Shaping a nanobody against a bacterial molybdenum cofactor carrier

Our target is a bacterial molybdenum cofactor carrier, with this sequence: MLKKIISGGQTGADQAGLDVAIKHNIPHGGAIPKGRMTEDGVLLEKYHLEEMTTKSYPKRTEKNVVESDGTVIFTHGKLTGGSLLTRKKAIEHNKPVLHLDMLTHNAERAAFLLLQFIEENSVEVLNVAGSRASKDERIHEITFSVIERILN

Our starting binder is a nanobody, numbered sequentially along its chain: EVQLVESGGGLVQPGGSLRLSCAASGRGSKKTAMAWFRQAPGQEREFVAGITFKQGWTLYADSVRGRFTNSRDNSKNTLYLQMNSLRAEDTAVYYCAAVLLRPGDVPVDGVLKDYWGQGTLVTVSS

This is the structural model for those sequences.
């Protein structure tokens, strides 16, 4: 089963992944660009992410993909922007990636797909990605719910 | 190529029990997970219970947790759903699904092929 959850530390899906890990006493981590900035300001200290020497978001995204065993991307709708980049980086590096479009799955269905993804790809370190809170006010809650379902 | 045949549906009183079976077959198929879904009239098909292939990890919908038990017999390639403490709201057509991710292909994009059985009717009524 999962041993660690990592993300880029952004609001929305990223922080939901870290929040569920903290709640369930699972190690968490990930890389964040120099300055530790999020949409809501400097990343809260409770999130123990590694600060990179670069400010590059694409390099941060790539590092988290490469240093995980698999990536799950949560959105409502099609992949765009940074979420699309995350998928592209996973494919480029031959890393497992799962897109959970929450417009087509409820939390229970998505949790089962995620559980299957983890088992099939032997994922121990899960990278959580997806929409940021300013783009999708619902994404944090649903990401948290889906991941929490597979941890119990 | 994957074929799923459900059985075990029927009429039962509230508080009663039923056991559904789903026999899976198909040449060259690779099964990684199987699940039960259900559909009541006028409702969308909803997830009920799932079990992964390798480790047998199980997941249940909140509405059935504690009342339903999902299990499988790998030697018979058969999925079971033991339904206890049945309620009127459990009335639905129950479908078995084989849920495929493609573990050998990298990158895996998670695109799923679902195979479905024809369904078995469960009616819970006094």
């Amino acid at each position: 089963m999962l041993k660690k959850i990592i993300s880029g530390g952004q609001t929305g899906a990223d922080q939901a992944g870290l929040d569920v890990a903290i709640k369930h006493n699972i190690p968490h981590g990930g890389a964040i660009p120099k300055g530790r900035m999020t949409e809501d300001g400097v990343l809260l200290e409770k999130y123990h992410l590694e600060e990179m020497t670069t400010k590059s978001y694409p390099k941060r995204t790539e590092k988290n993909v490469v240093e995980s065993d698999g990536t799950v991307i949560f959105t409502h709708g099609k992949l765009t922007g940074g979420s699309l980049l995350t998928r592209k980086k996973a494919i480029e590096h031959n890393k497992p990636v799962l897109h959970l479009d929450m417009l087509t799955h409820n939390a229970e269905r998505a949790a089962f797909l995620l559980l299957q993804f983890i088992e099939e790809n032997s994922v121990e370190v899960l990278n959580v990605a997806g929409s940021r809170a300013s783009k999708d006010e619902r994404i944090h809650e649903i990401t948290f719910s889906v991941i929490e379902r597979i941890l119990n | 190529e994957v074929q799923l045949v459900e059985s075990g549906g029927g009429l039962v009183q509230p508080g009663g029990s039923l056991r559904l079976s789903c026999a899976a077959s198909g040449r060259g198929s690779k099964k990684t997970a199987m699940a039960w879904f259900r559909q009541a009239p006028g409702q969308e098909r909803e997830f009920v219970a799932g079990i992964t292939f390798k480790q047998g990890w199980t997941l249940y919908a909140d509405s059935v947790r504690g009342r339903f038990t999902n299990s499988r017999d790998n030697s018979k390639n058969t999925l079971y759903l033991q339904m206890n403490s049945l309620r009127a709201e459990d009335t639905a057509v129950y479908y078995c699904a084989a849920v495929l991710l493609r573990p050998g292909d990298v990158p895996v994009d998670g695109v799923l092929k679902d195979y479905w059985g024809q369904g078995t009717l469960v009616t819970v009524s006094s």

All structures and binding effects here are computed estimates that experiments would have to confirm.

We begin with L59W and G110I. The binder's L59, in CDR2, rests on target A111, F112 and R149, while its G110, in CDR3, grazes target L98. In this model, the pair appears to leave binding far worse than in the starting design, our reference. Both new side chains make contacts, but the binder's W57 loses target I118, so perhaps tryptophan crowds its neighbor.

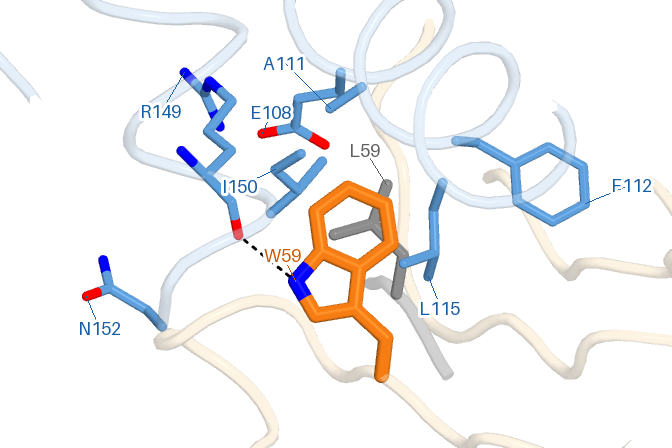
L59W near target A111, F112 and R149, with the old side chain gray, the new one orange and target residues blue. The close-ups each come from a single predicted structure, whose polar contacts are dashed; the discussion ignores those that don't recur across predictions.

Next come T32S, G50A and T52R. Of the old residues, only T52 really engages, lying against target L115 and hydrogen-bonding to E119. With these swaps introduced, predicted affinity falls sharply. No reliable pose emerges, so we can only suspect that arginine is too long for this spot.

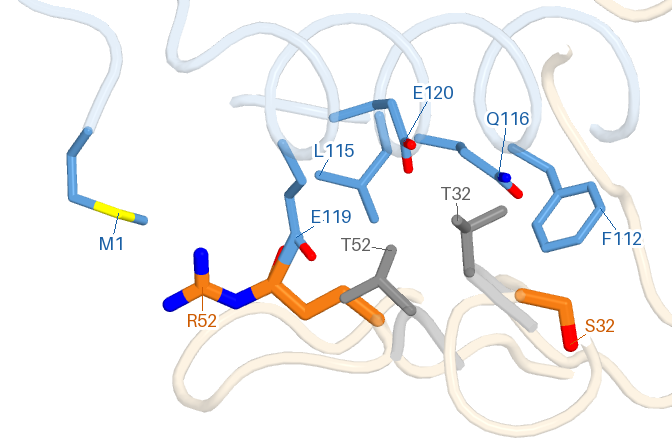
T52R and T32S, with target L115, Q116 and E119.

Now take T32R, M34V and L101E. The first two positions contribute little contact, whereas L101, in CDR3, lies on target Q116 and F117. The predicted call is weaker binding than the reference. Glutamate finds no lasting partner, plausibly because a charge suits an aromatic surface poorly.

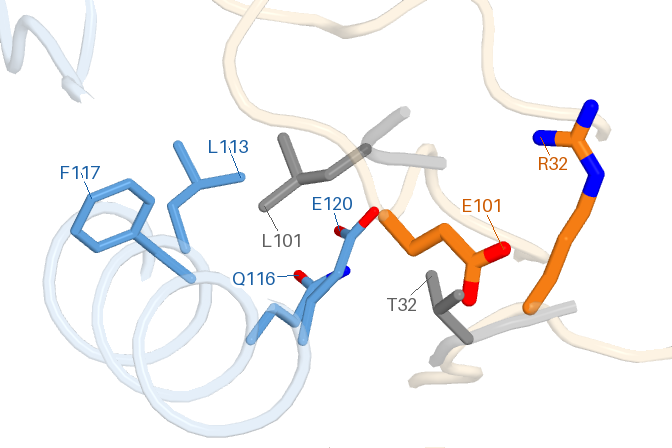
L101E and T32R, with target Q116 and F117.

This candidate combines G56P, L101Q and P103M. Beside leucine's contacts, G56 only brushes target E119, and P103 target E120 and N121. Honestly, it looks like a big step backward in predicted binding. Glutamine keeps leucine's partners, so the contacts explain little; proline may strain the CDR2 turn.

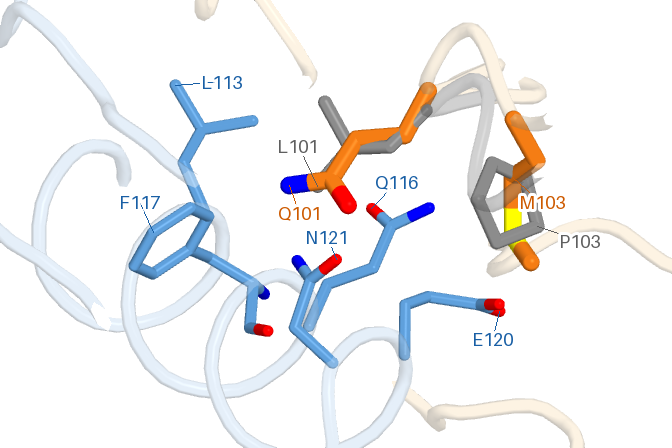
L101Q and P103M, with target Q116, F117 and E120.

R102D and V108P change CDR3 residues that skim target E120 and V97, respectively. What they do to modelled binding is weaken it. Aspartate makes no stable contact and proline hardly any. Extra negative charge near an acidic patch could be the cost.

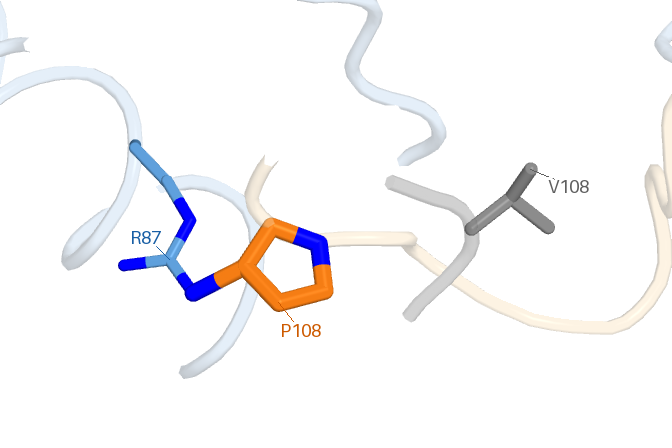
V108P near target R87, with the old binder laid onto the new pose.

Consider W57F, L59N and P103F. The binder's W57 spans target M1, L115, I118 and E119, L59 sits on target F112, and P103 is peripheral. In this model, the swaps appear to leave a far poorer binder. N59 and F103 find partners, but F57 has none, suggesting that the smaller ring cannot cover tryptophan's patch.

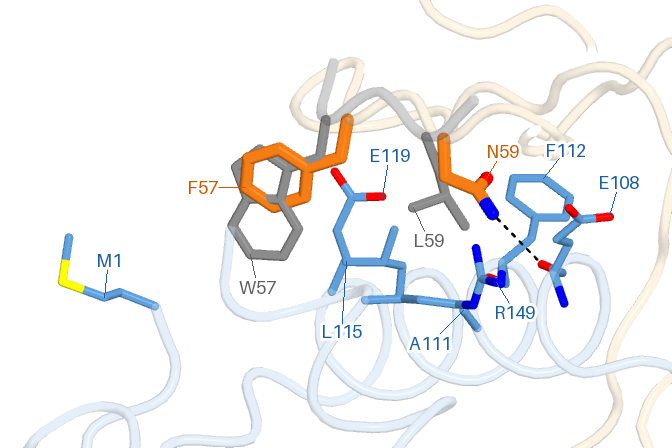
L59N and W57F, with target E108, F112 and L115.

We turn to T52I, P107K and D114L. T52 hydrogen-bonds to target E119, P107 grazes target I91 and K95, and D114 forms a salt bridge with target R109. With these introduced, computed affinity drops steeply. The bridge goes, and although isoleucine touches more residues, it has no hydroxyl. The binder's F53 and K54 also lose their backbone bonds to E119, so a polar network probably unravels.

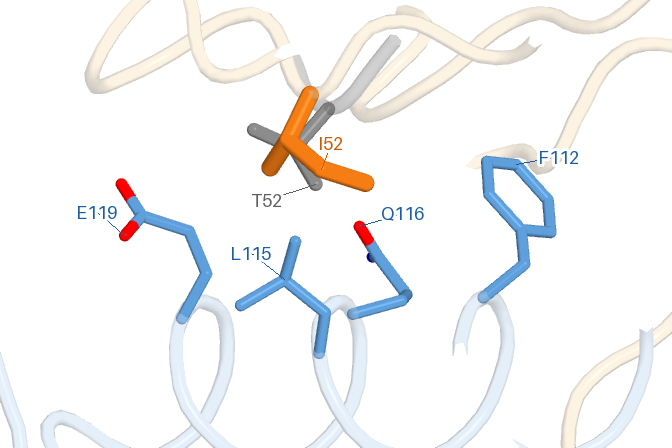
T52I, with target F112, L115, Q116 and E119.

Next are F53S and V99I. F53 bonds to target E119 through its backbone, while V99, in CDR3, touches target F112 and makes a backbone bond to Q116. The predicted call is improved binding, and this becomes our reference. Serine adds hydrogen bonds to target Q116; isoleucine gives up its own but reaches target L113. Either the polar fit or the fuller hydrophobic packing could be responsible.

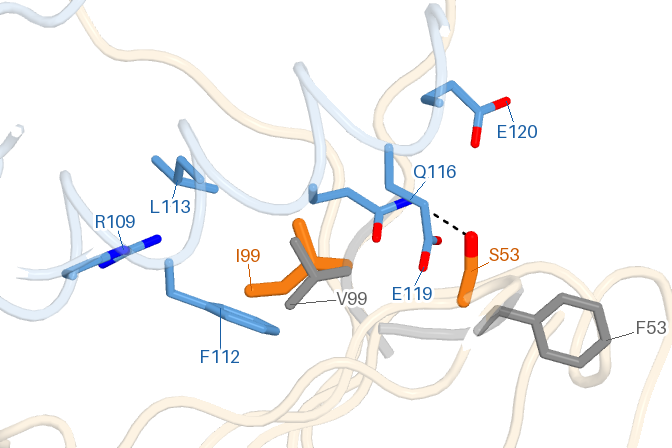
V99I and F53S, with target F112, L113, Q116 and E119.

Now we try Q55V, R102N and L112Q. Q55 leans on target E119 and bonds to it through the backbone; the other two currently have no regular partner. Honestly, the prediction looks like a wash, and the reference stays. Glutamine reaches target L113, and valine preserves the E119 contacts, as we would expect if the backbone does the work.

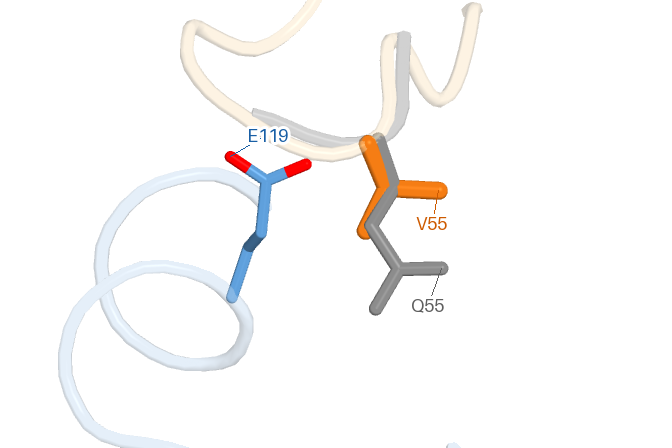
Q55V beside target E119.

Then come K54R, Q55R and G110F. K54 and Q55 both hold target E119 by backbone bonds, and G110 sits free. What these swaps do to predicted binding is leave it about as it is. R54 gains a salt bridge to target E120, and F110 meets target P96, F117 and N121, yet these extra contacts bring no evident benefit.

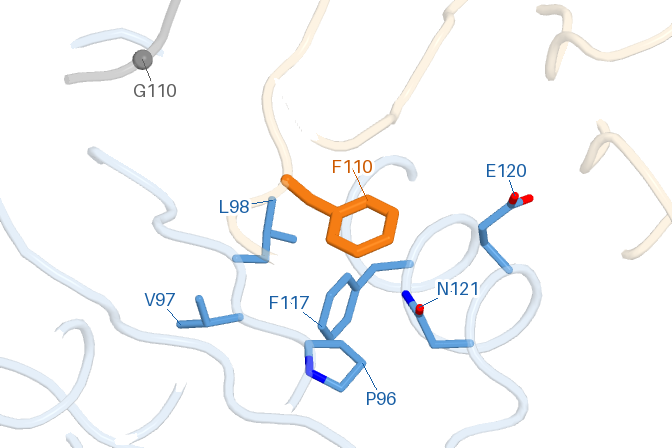
G110F near target P96, V97, F117 and N121, with the old binder laid onto the new pose.

This candidate carries T52I, W57H and L112D. T52 and W57 both contact target L115 and E119, while L112 is unengaged. In this model, the trio appears to bind much less well. Histidine retains only L115, aspartate finds nothing, and the binder's S53 loses its bonds to target Q116 and E119. Again, isoleucine at 52 may be disturbing the loop.

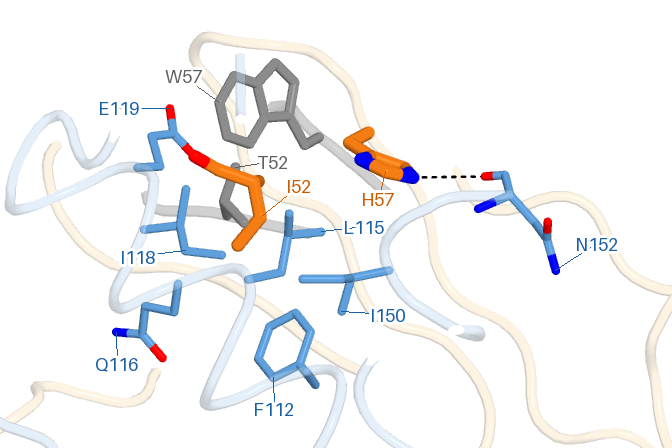
T52I and W57H, with target L115, Q116 and E119.

T52P replaces that same hydrogen-bonding threonine, and I99V restores valine against target F112 and L113. With both introduced, expected affinity falls a long way. Valine keeps both partners, but the binder's residues 53 to 55 all lose their backbone bonds to target E119. Threonine likely organizes this turn in a way proline cannot.

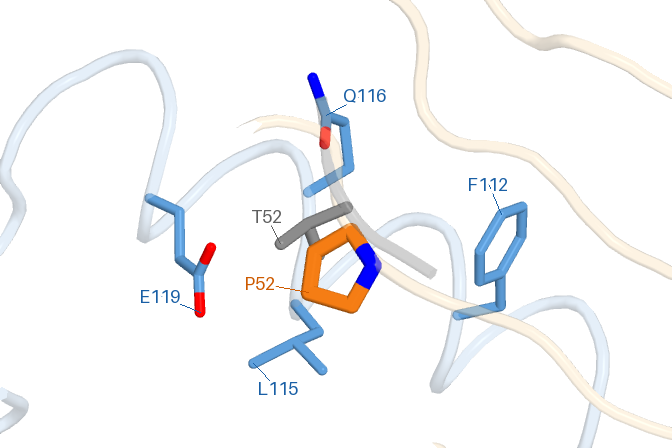
T52P, with target L115 and E119.

Take V108P, L112I and D114F, all in CDR3. V108 skims target H99, L112 has no settled contact, and D114 pairs with target R109. The predicted call is stronger binding, so all three enter the reference. Isoleucine meets target L113, and both F114 and the binder's framework F47 lie against R109. Aromatic rings can pack well on arginine, which may repay the lost salt bridge. Proline stays marginal, and no swap can be credited alone.

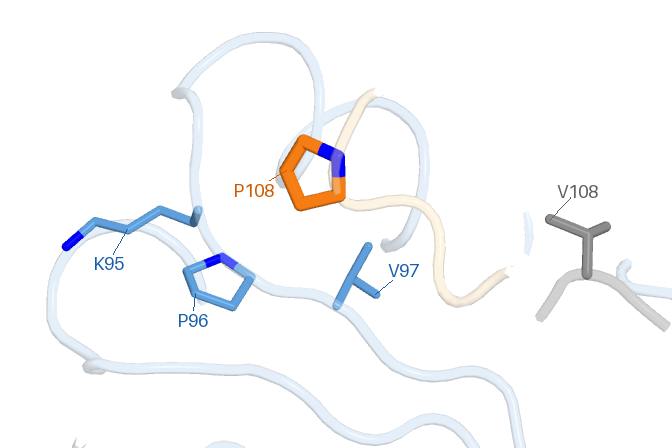
V108P near target K95, P96 and V97, with the old binder laid onto the new pose.

Here are K31R, K54R and D109V. K31 is unengaged, K54 bonds to target E119 and E120, and D109 now hardly reaches target R87. Honestly, modelled binding looks unchanged, so we keep the reference. Arginine preserves the bonds at 54, and the other positions remain peripheral, which probably explains the tolerance.

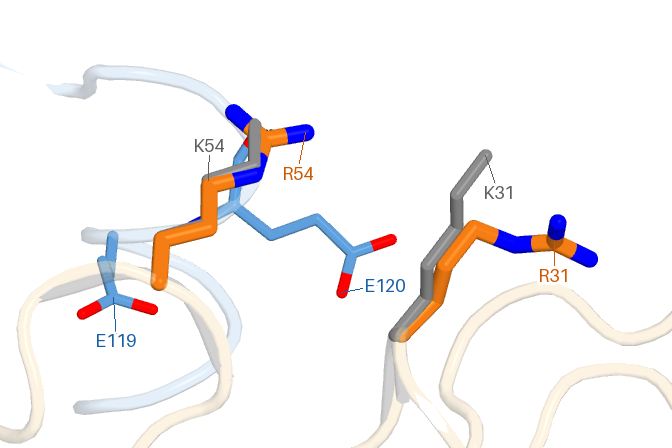
K54R and K31R, with target E119 and E120.

Now consider A35D, S53I and G56A. A35, in CDR1, touches target F112, S53 bonds to target Q116 and E119, and G56 brushes E119. What they do to predicted binding is weaken it greatly. The pose shifts: aspartate pairs with target R109, isoleucine loses serine's bonds, and the binder's F47 leaves F112. A charge beside that hydrophobic center may be disruptive.

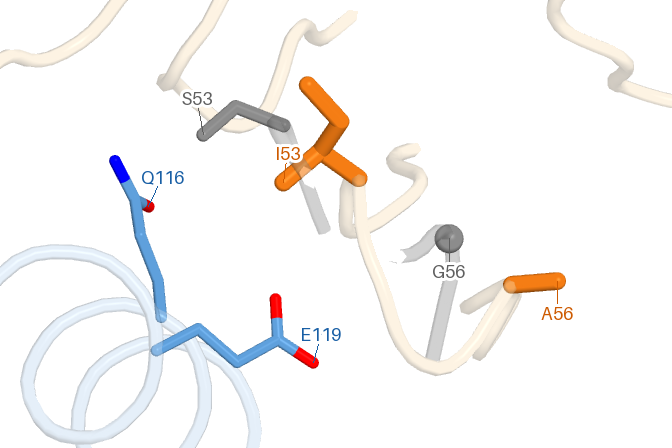
S53I and G56A, with target Q116 and E119.

A33V, G110A and I112V follow. A33 nestles against target F112 and Q116, G110 grazes target H99, and I112 touches target L113. In this model, they appear to leave binding far worse. Both valines keep the old partners, so the contacts offer no explanation, though position 33 may lack room for branching.

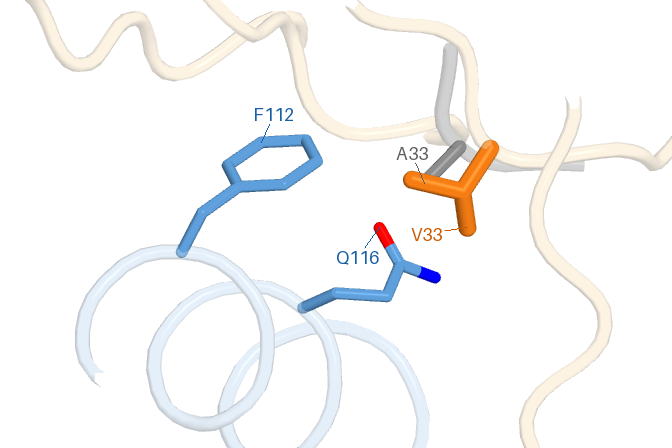
A33V, with target F112 and Q116.

G50D and G56K replace CDR2 glycines that lightly touch target F112 and E119, respectively. With them introduced, computed affinity falls markedly. Lysine engages E119, but aspartate presses on F112, and the binder's F47 loses target F112 and R109. Burying a charge against that ring is a likely penalty.

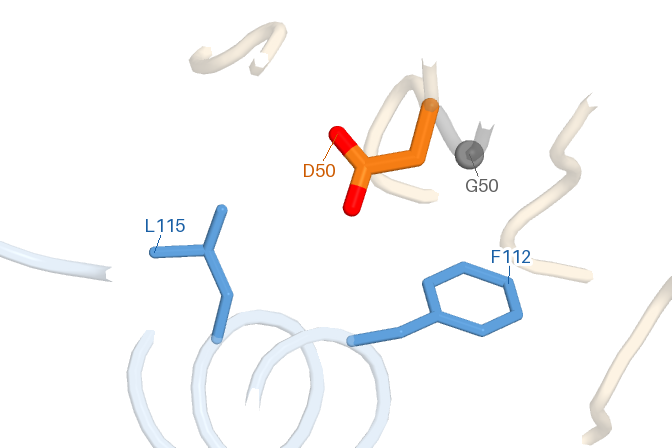
G50D, with target F112 and L115.

Now we try S53G, K54Y and I112A. S53 bonds to target Q116 and E119, K54 to target E119 and E120, and I112 rests on target L113. The predicted call is about level with the reference, which stands. Several contacts fade, but glycine and tyrosine keep the backbone bonds to E119, suggesting that these matter more than the side chains.

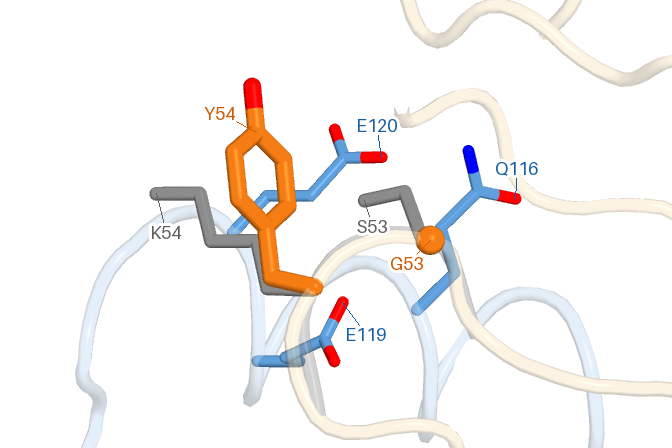
K54Y and S53G, with target Q116, E119 and E120.

The best design carries F53S, V99I, V108P, L112I and D114F, and is predicted to bind better than the start, with a confidently modelled interface: EVQLVESGGGLVQPGGSLRLSCAASGRGSKKTAMAWFRQAPGQEREFVAGITSKQGWTLYADSVRGRFTNSRDNSKNTLYLQMNSLRAEDTAVYYCAAILLRPGDVPPDGVIKFYWGQGTLVTVSS

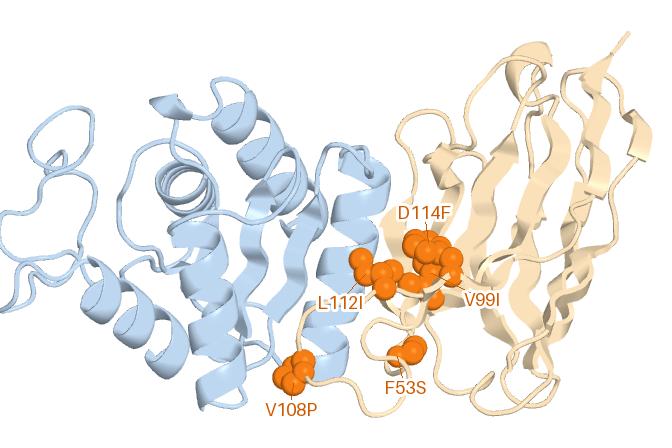
The whole final complex, target pale blue and binder pale orange, with side chains that differ from the start as orange spheres.

So what does this target want? The predictions favor a binder that grips the helix from target E108 to E120. Around target F112, they favor small binder residues at 33, 35 and 50, with hydrophobic packing from F47, L59 and I99. The binder's W57 covers target L115, its L101 covers target F117, and aromatic rings suit target R109. Target E119 calls for threonine at binder position 52 and the backbone of 53 to 55, best with a small residue at 53 and glycine at 56. Side chains at 54 and 55 can vary.

Since swaps came in groups, these preferences remain inferences. The predictions argue against replacing the binder's T52, shrinking its W57, placing acids beside target F112 or F117, and assuming that more contacts mean tighter binding.